Designing a nanobody against the UPF0102 protein ENH93_03745

The target is ENH93_03745, a UPF0102 family protein from Gammaproteobacteria. The site addressed here combines one face of a helix with a nearby strand and the loop leading into it.

Target sequence: MKPNDNTRHQSGPQPVAPAKRRATGLAHEVLAAQYLTRQGLHLIESNFNCRVGEIDLIMKDEDTLVFVEVRYRTRADFMDPVTSVDYRKQKKLLRSATTYLKYRGLTDRVPCRIDVLGIRQSGRQGETEFNWIKNAIQQRY

The binder is a 114-residue nanobody, which starts as: QVQLQESGGGLVQAGGSLRLSCAASGSIFSKDIWGWYRQAPGKQREFVAISGDTYIRYAGSVKGRFTISRDNAKNTVYLQMNSLEPEDTAVYYCNVLVGNIIYWGQGTQVTVSA

Structure prediction before any mutation:
């Protein structure tokens, strides 16, 4: 089950402006939480940061802890939001999730997964669409 | 398909109040999640309030001054805005999440003069 690393060059250090924003009132992550809550998940925490990386949203789906990477995409990228998460970012997400489990004393105690949620604006301001890929990033290799 | 229309915006002096309304056409259910957002010129759209089935959430900058409420029989969400400040000046948008799509209104201008 292979991601997209053949065709994707490594991104540089953390971008400052366009892909996602961490400040108070960041609409994309709030919209993501709104969507996932309607789907039955419960928000545990947002914007977890640690030395090895960061996690946009941490949600609960029944007994499963769900780490969510939120991607705002143009129309062309929206069909496969997993492809937009390059291999280096996938590794950082895995390490960040492991770190979170350790900090909360949850290592090997709860089922968990990593999801990717794509967000796209359709037209000017008519609709916001979501593309939710469950269990999109898995450890192996 | 859902269409949303905001109303109730306008010009008001600081310290004043306004009530925004957002009416939806189409099928809306009590479990659908309504929201209010705003965008000042040159700034990004920011969260104001959300009304879900069992919870209500506000941005910190408006908590205690703004109240979201809904009338499911009229397919309408409201935003009562009290103690308005010039920094509340923005275009206010309502939205509603139905399925995997958030539908947005066209926005209504709120201008708070000193």
């Amino acid at each position: 089950m292979k991601p997209n690393d053949n065709t994707r060059h490594q991104s540089g250090p953390q971008p400052v402006a366009p892909a996602k924003r961490r400040a108070t009132g960041l609409a994309h992550e709030v919209l993501a939480a709104q969507y996932l809550t309607r789907q039955g998940l419960h928000l545990i925490e947002s914007n977890f940061n640690c030395r090895v990386g960061e996690i946009d949203l941490i949600m609960k789906d029944e007994d499963t802890l769900v780490f969510v990477e939120v991607r705002y995409r143009t129309r062309a990228d929206f069909m496969d939001p997993v492809t937009s998460v390059d291999y280096r970012k996938q590794k950082k997400l895995l390490r960040s999730a492991t770190t979170y489990l350790k900090y909360r004393g949850l290592t090997d105690r709860v089922p968990c997964r990593i999801d990717v949620l794509g967000i796209r604006q359709s037209g000017r301001q008519g609709e916001t669409e979501f593309n939710w890929i469950k269990n999109a990033i898995q450890q192996r290799y | 398909q859902v269409q949303l229309q905001e109303s109730g915006g306008g010009l008001v002096q600081a310290g004043g109040s306004l009530r925004l309304s957002c009416a939806a056409s189409g099928s809306i259910f009590s479990k659908d999640i309504w929201g209010w957002y705003r965008q000042a010129p040159g700034k990004q759209r920011e969260f104001v309030a959300i009304s879900g089935d069992t919870y209500i959430r506000y941005a910190g900058s408006v908590k205690g001054r703004f109240t979201i409420s809904r009338d499911n029989a009229k397919n309408t969400v409201y935003l009562q805005m009290n103690s308005l400040e010039p920094e509340d000046t923005a275009v206010y948008y309502c939205n509603v999440l139905v399925g995997n799509i958030i539908y947005w209104g066209q926005g209504t201008q709120v201008t708070v003069s000193a």

The helix presents target residues V30, L31, Q34, Y35, T37 and R38, while the loop and strand supply G126 through F130. Numbering is sequential along each chain and follows no antibody scheme. All structures and effects on binding described here come from computational prediction, not from laboratory measurement. Each candidate is compared with the baseline, meaning the best design so far.

1. Imagine a binder that differs from the starting design only by N95→Q, in CDR3. How would its affinity compare? Prediction: lower affinity. The asparagine only grazes target L31 and Q34, and with glutamine the binder cannot be placed reliably on the target. Both side chains end in an amide, so the extra length may be hard to accommodate. The starting design remains the baseline.

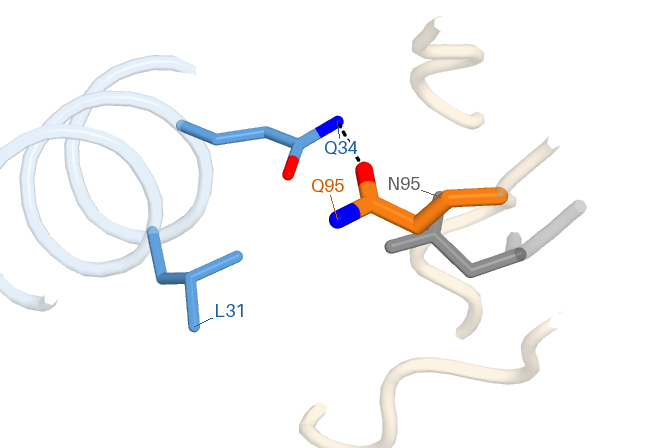
Binder change N95→Q, with the old side chain in gray, the new one in orange, and target L31 and Q34 in blue. In every panel, a dashed line is a polar contact in that particular model; the text follows the consensus of the predictions, so the two can differ.

2. Relative to the baseline, is the CDR3 candidate I102→Q a tighter or a looser binder? Prediction: looser. The isoleucine rests against target L31 and F130 while its backbone hydrogen-bonds to that of target T128. Glutamine yields no dependable model of the complex, perhaps because a long polar side chain is poorly suited to these hydrophobic neighbors. The change is dropped.

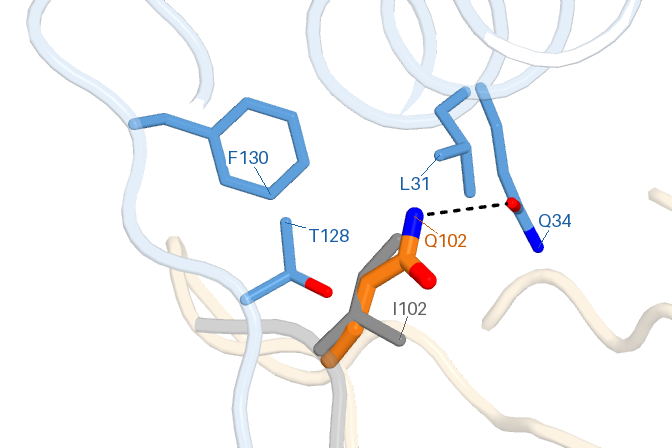
Binder change I102→Q beside target L31, Q34, T128 and F130.

3. With I102→A instead, would the binder hold the target more firmly? Prediction: yes, far more firmly. Alanine gives up the isoleucine's contacts with target L31 and F130 in this model but keeps the backbone bond to T128. Elsewhere, hydrogen bonds appear from binder Y55 to target Q34 and from binder N100 to target Y35. A small side chain plausibly lets CDR3 settle better against the target than either isoleucine or glutamine allows. This candidate becomes the baseline.

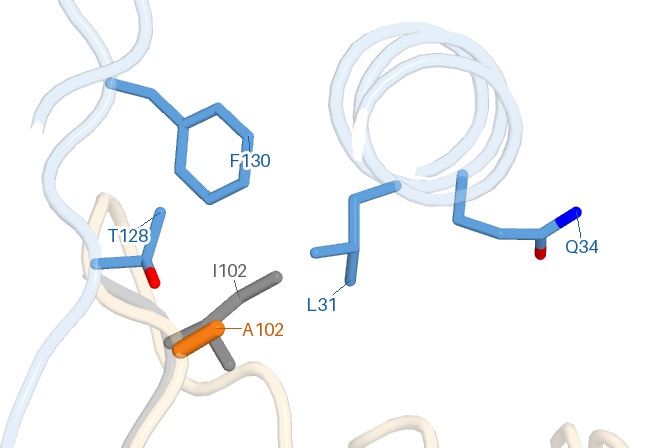
Binder change I102→A beside target L31, Q34, T128 and F130.

4. Suppose the only difference from this baseline is I33→N, in CDR1. What happens to affinity? Prediction: it rises. The isoleucine lies against target Q34 and R38. Asparagine still meets R38 and adds hydrogen bonds to target T37 and the backbone of Q34. Binder Y37 and N95 also pick up hydrogen bonds to target Q34 as binder Y55 loses its own, and the backbone of binder K31 bonds to target R38. An amide seems to suit this polar stretch of helix better than a hydrocarbon does. The change is carried forward alongside A102.

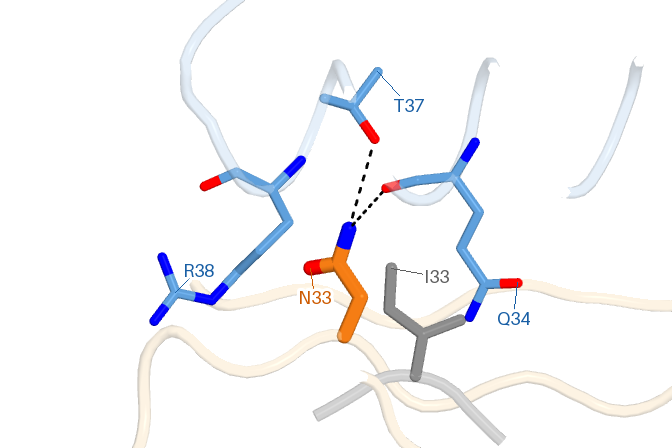
Binder change I33→N with target Q34, T37 and R38.

5. Does G35→Y, also in CDR1, make for a tighter or a looser binder than the baseline? Prediction: much looser. The glycine makes only glancing contact with target Q34, and the tyrosine candidate has no trustworthy bound arrangement. Glycine has no side chain, so a likely explanation is that a large ring intrudes on space the target helix needs. Glycine stays.

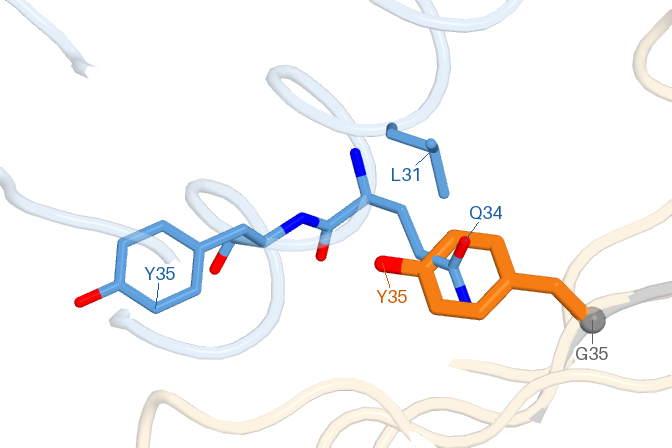
Binder change G35→Y, overlaid on the earlier design's pose, near target L31, Q34 and Y35.

6. Would L97→R, in CDR3, give the binder a firmer hold? Prediction: no, a far weaker one. The leucine nestles among target Q34, Y35 and F130, whereas with arginine the binder's placement becomes uncertain. Burying a long, charged side chain beside these aromatic rings probably costs both snug packing and favorable contact with water. The baseline is unchanged.

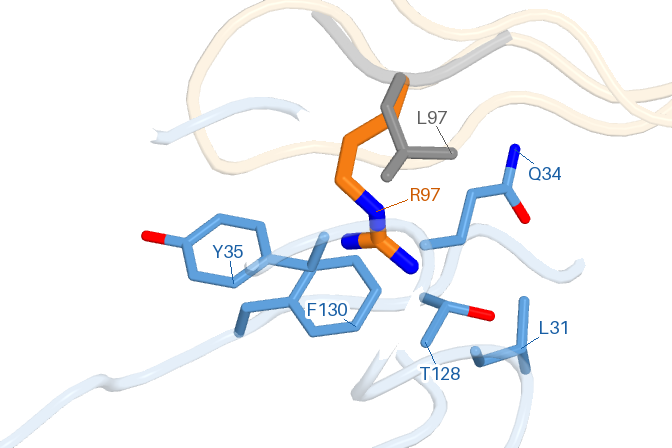
Binder change L97→R, overlaid on the earlier design's pose, near target L31, Q34, Y35, T128 and F130.

7. Picture the baseline with just D32→E, in CDR1. How would the two compare in affinity? Prediction: roughly equal. Aspartate forms a salt bridge with target R38, and glutamate does the same. Arginine is long and flexible, which may let it adjust to the longer acid with no gain or penalty. The baseline keeps D32.

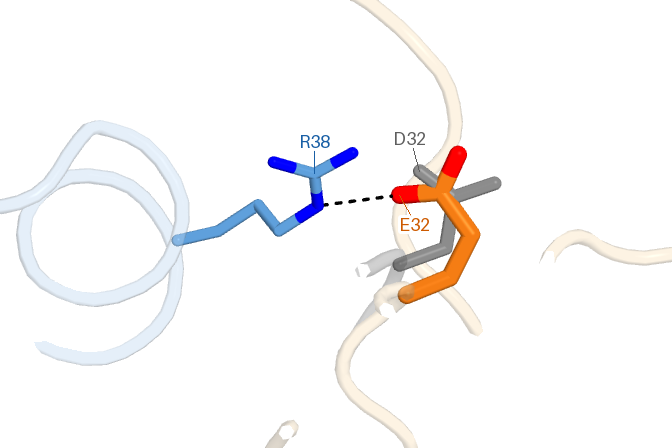
Binder change D32→E with target R38.

8. Is the candidate carrying Y103→F, in CDR3, tighter or looser than the baseline? Prediction: neither, as affinity is about the same. Both rings lean on target E127. The change removes only the tyrosine hydroxyl, which therefore appears to contribute little at this interface. Y103 is retained.

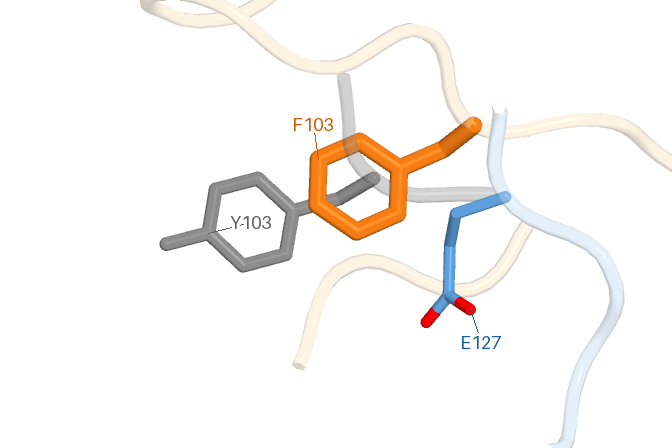
Binder change Y103→F with target E127.

9. Had CDR1 carried D32→S, would the binder grip more firmly? Prediction: no, about as firmly as before. The salt bridge to target R38 disappears, and serine finds no lasting contact with the target. Meanwhile, binder N33 gains a hydrogen bond to target Q34, binder L97 reaches target R38, and binder W104 gains a backbone bond with target G126. Either these offset the loss or the salt bridge is worth little, as is common for charge pairs exposed to water. The change is not adopted.

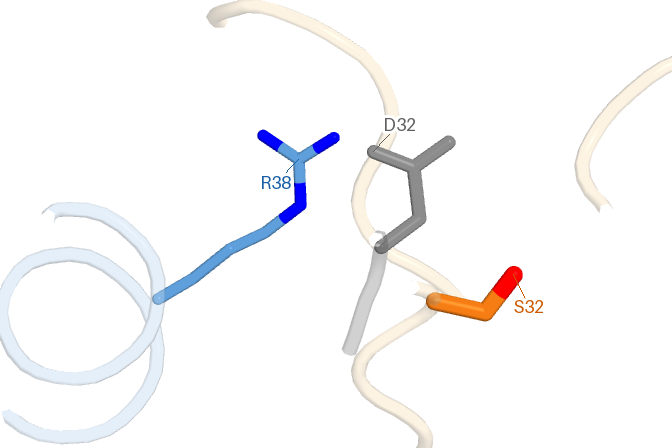
Binder change D32→S with target R38.

10. Consider a version that differs only by N100→I, in CDR3. Where would its affinity fall? Prediction: below the baseline's. Asparagine hydrogen-bonds to target Y35 and pairs its backbone with that of target F130. Isoleucine keeps the backbone pairing but exchanges the Y35 bond for contact with target E129. Binder I101 also reaches E129, and binder Q1 touches and hydrogen-bonds to target R124, so added contacts do not guarantee a better design. A bulky hydrophobic side chain may simply fit poorly next to the acidic E129. N100 stays.

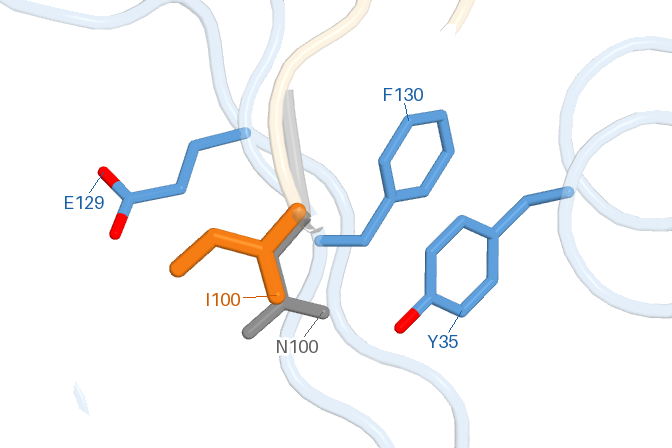
Binder change N100→I among target Y35, E129 and F130.

11. Set against the baseline, does L97→V in CDR3 tighten or loosen binding? Prediction: it tightens binding. Valine preserves the leucine's contacts with target Q34, Y35 and F130 and adds R38. Binder W104 also comes to rest against target G126 and forms a backbone hydrogen bond with it. Valine is still hydrophobic but branches closer to the backbone, a shape that may fit better between helix and strand. V97 joins N33 and A102 in the new baseline.

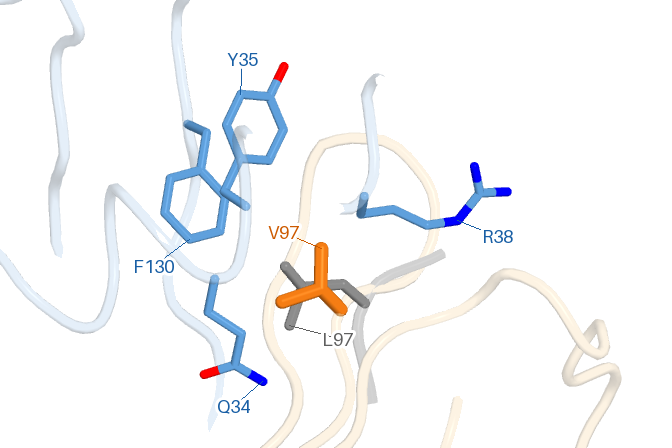
Binder change L97→V among target Q34, Y35, R38 and F130.

12. Would the binder hold on more firmly with I101→T in CDR3? Prediction: no, its hold is about the same. Threonine sits against target E127 just as isoleucine does, and binder Y55 gains a hydrogen bond to target T37 without evident benefit. The position seems to accept either a polar or a nonpolar branched side chain. The baseline keeps I101.

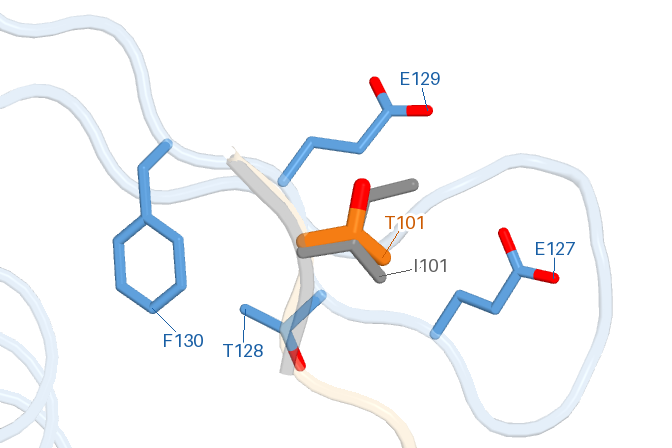
Binder change I101→T alongside target E127, T128, E129 and F130.

13. Imagine changing only R57→K, in CDR2. How would affinity respond? Prediction: it stays comparable. Arginine lies against target L43, which the shorter lysine only brushes. With the positive charge preserved, weakening this contact appears to matter little. R57 remains.

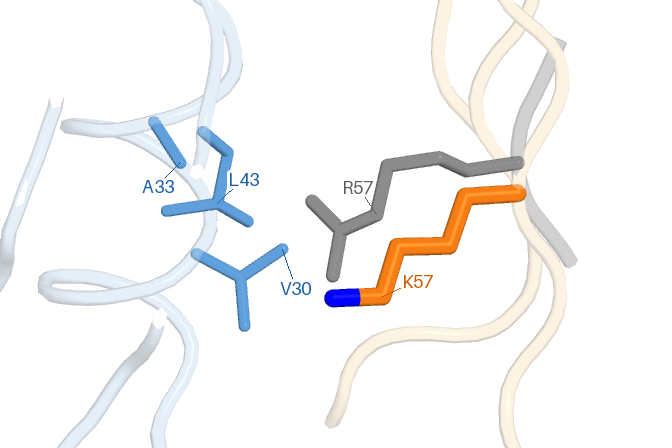
Binder change R57→K near target V30, A33 and L43.

14. Is the CDR3 candidate N100→S a tighter or a looser binder than the baseline? Prediction: neither, the two are about level. Serine keeps the backbone bond with target F130 and loses the hydrogen bond to target Y35. Isoleucine loses that same bond and fares worse, which suggests that its bulk or hydrophobicity is the trouble and that the Y35 bond is dispensable. The baseline again keeps N100.

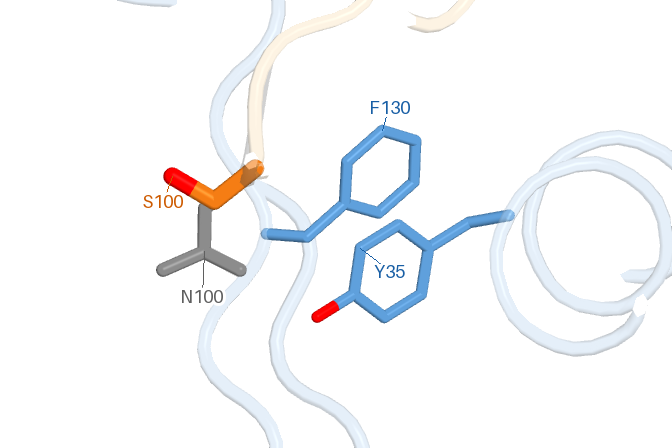
Binder change N100→S with target Y35 and F130.

15. If CDR3 carried V97→I, would the target be held more firmly? Prediction: no, about equally firmly. Isoleucine meets the same target residues as valine: Q34, Y35, R38 and F130. It has the size of leucine but branches at the beta carbon like valine, so shape more than size probably explains the earlier gain. V97 stays.

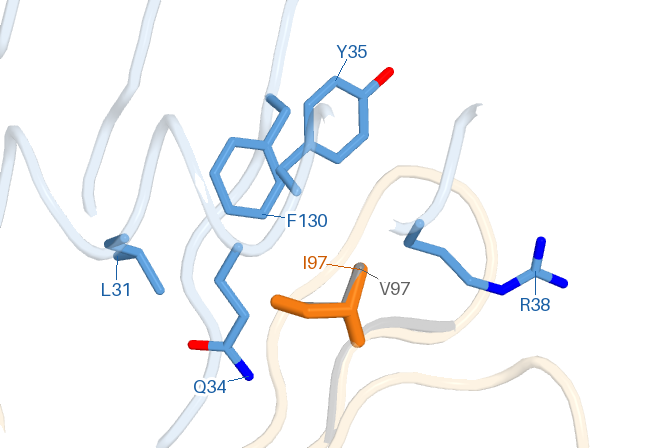
Binder change V97→I among target L31, Q34, Y35, R38 and F130.

The best design overall is I33→N + L97→V + I102→A. Its interface is modelled with confidence, and it is predicted to bind far better than the starting nanobody.

Final sequence: QVQLQESGGGLVQAGGSLRLSCAASGSIFSKDNWGWYRQAPGKQREFVAISGDTYIRYAGSVKGRFTISRDNAKNTVYLQMNSLEPEDTAVYYCNVVVGNIAYWGQGTQVTVSA

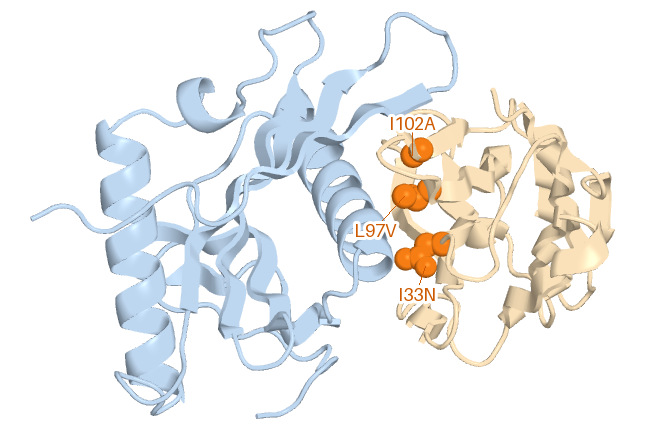
The whole final complex, with the target in pale blue, the binder in pale orange, and the side chains from I33→N + L97→V + I102→A as orange spheres.

So what does this target want from a binder? Along the target's strand and loop, the predictions favor backbone pairing, with binder N100, A102 and W104 bonded to target F130, T128 and G126 respectively. In that stretch they favor a small alanine at binder position 102 and a compact polar residue, asparagine or serine, at 100. On the helix, they favor asparagine at binder position 33, which hydrogen-bonds to target Q34 and T37, with binder Y37 and N95 also bonding to Q34. Between helix and strand, they favor valine or isoleucine at binder position 97, against target Y35 and F130.

Binder positions 32, 57, 101 and 103 tolerate the changes tried, even the loss of the salt bridge to target R38. The changes to avoid in the binder, by these predictions, are a large ring in place of G35 and an arginine at 97 above all, followed by glutamine at 95 or 102 and isoleucine at 100.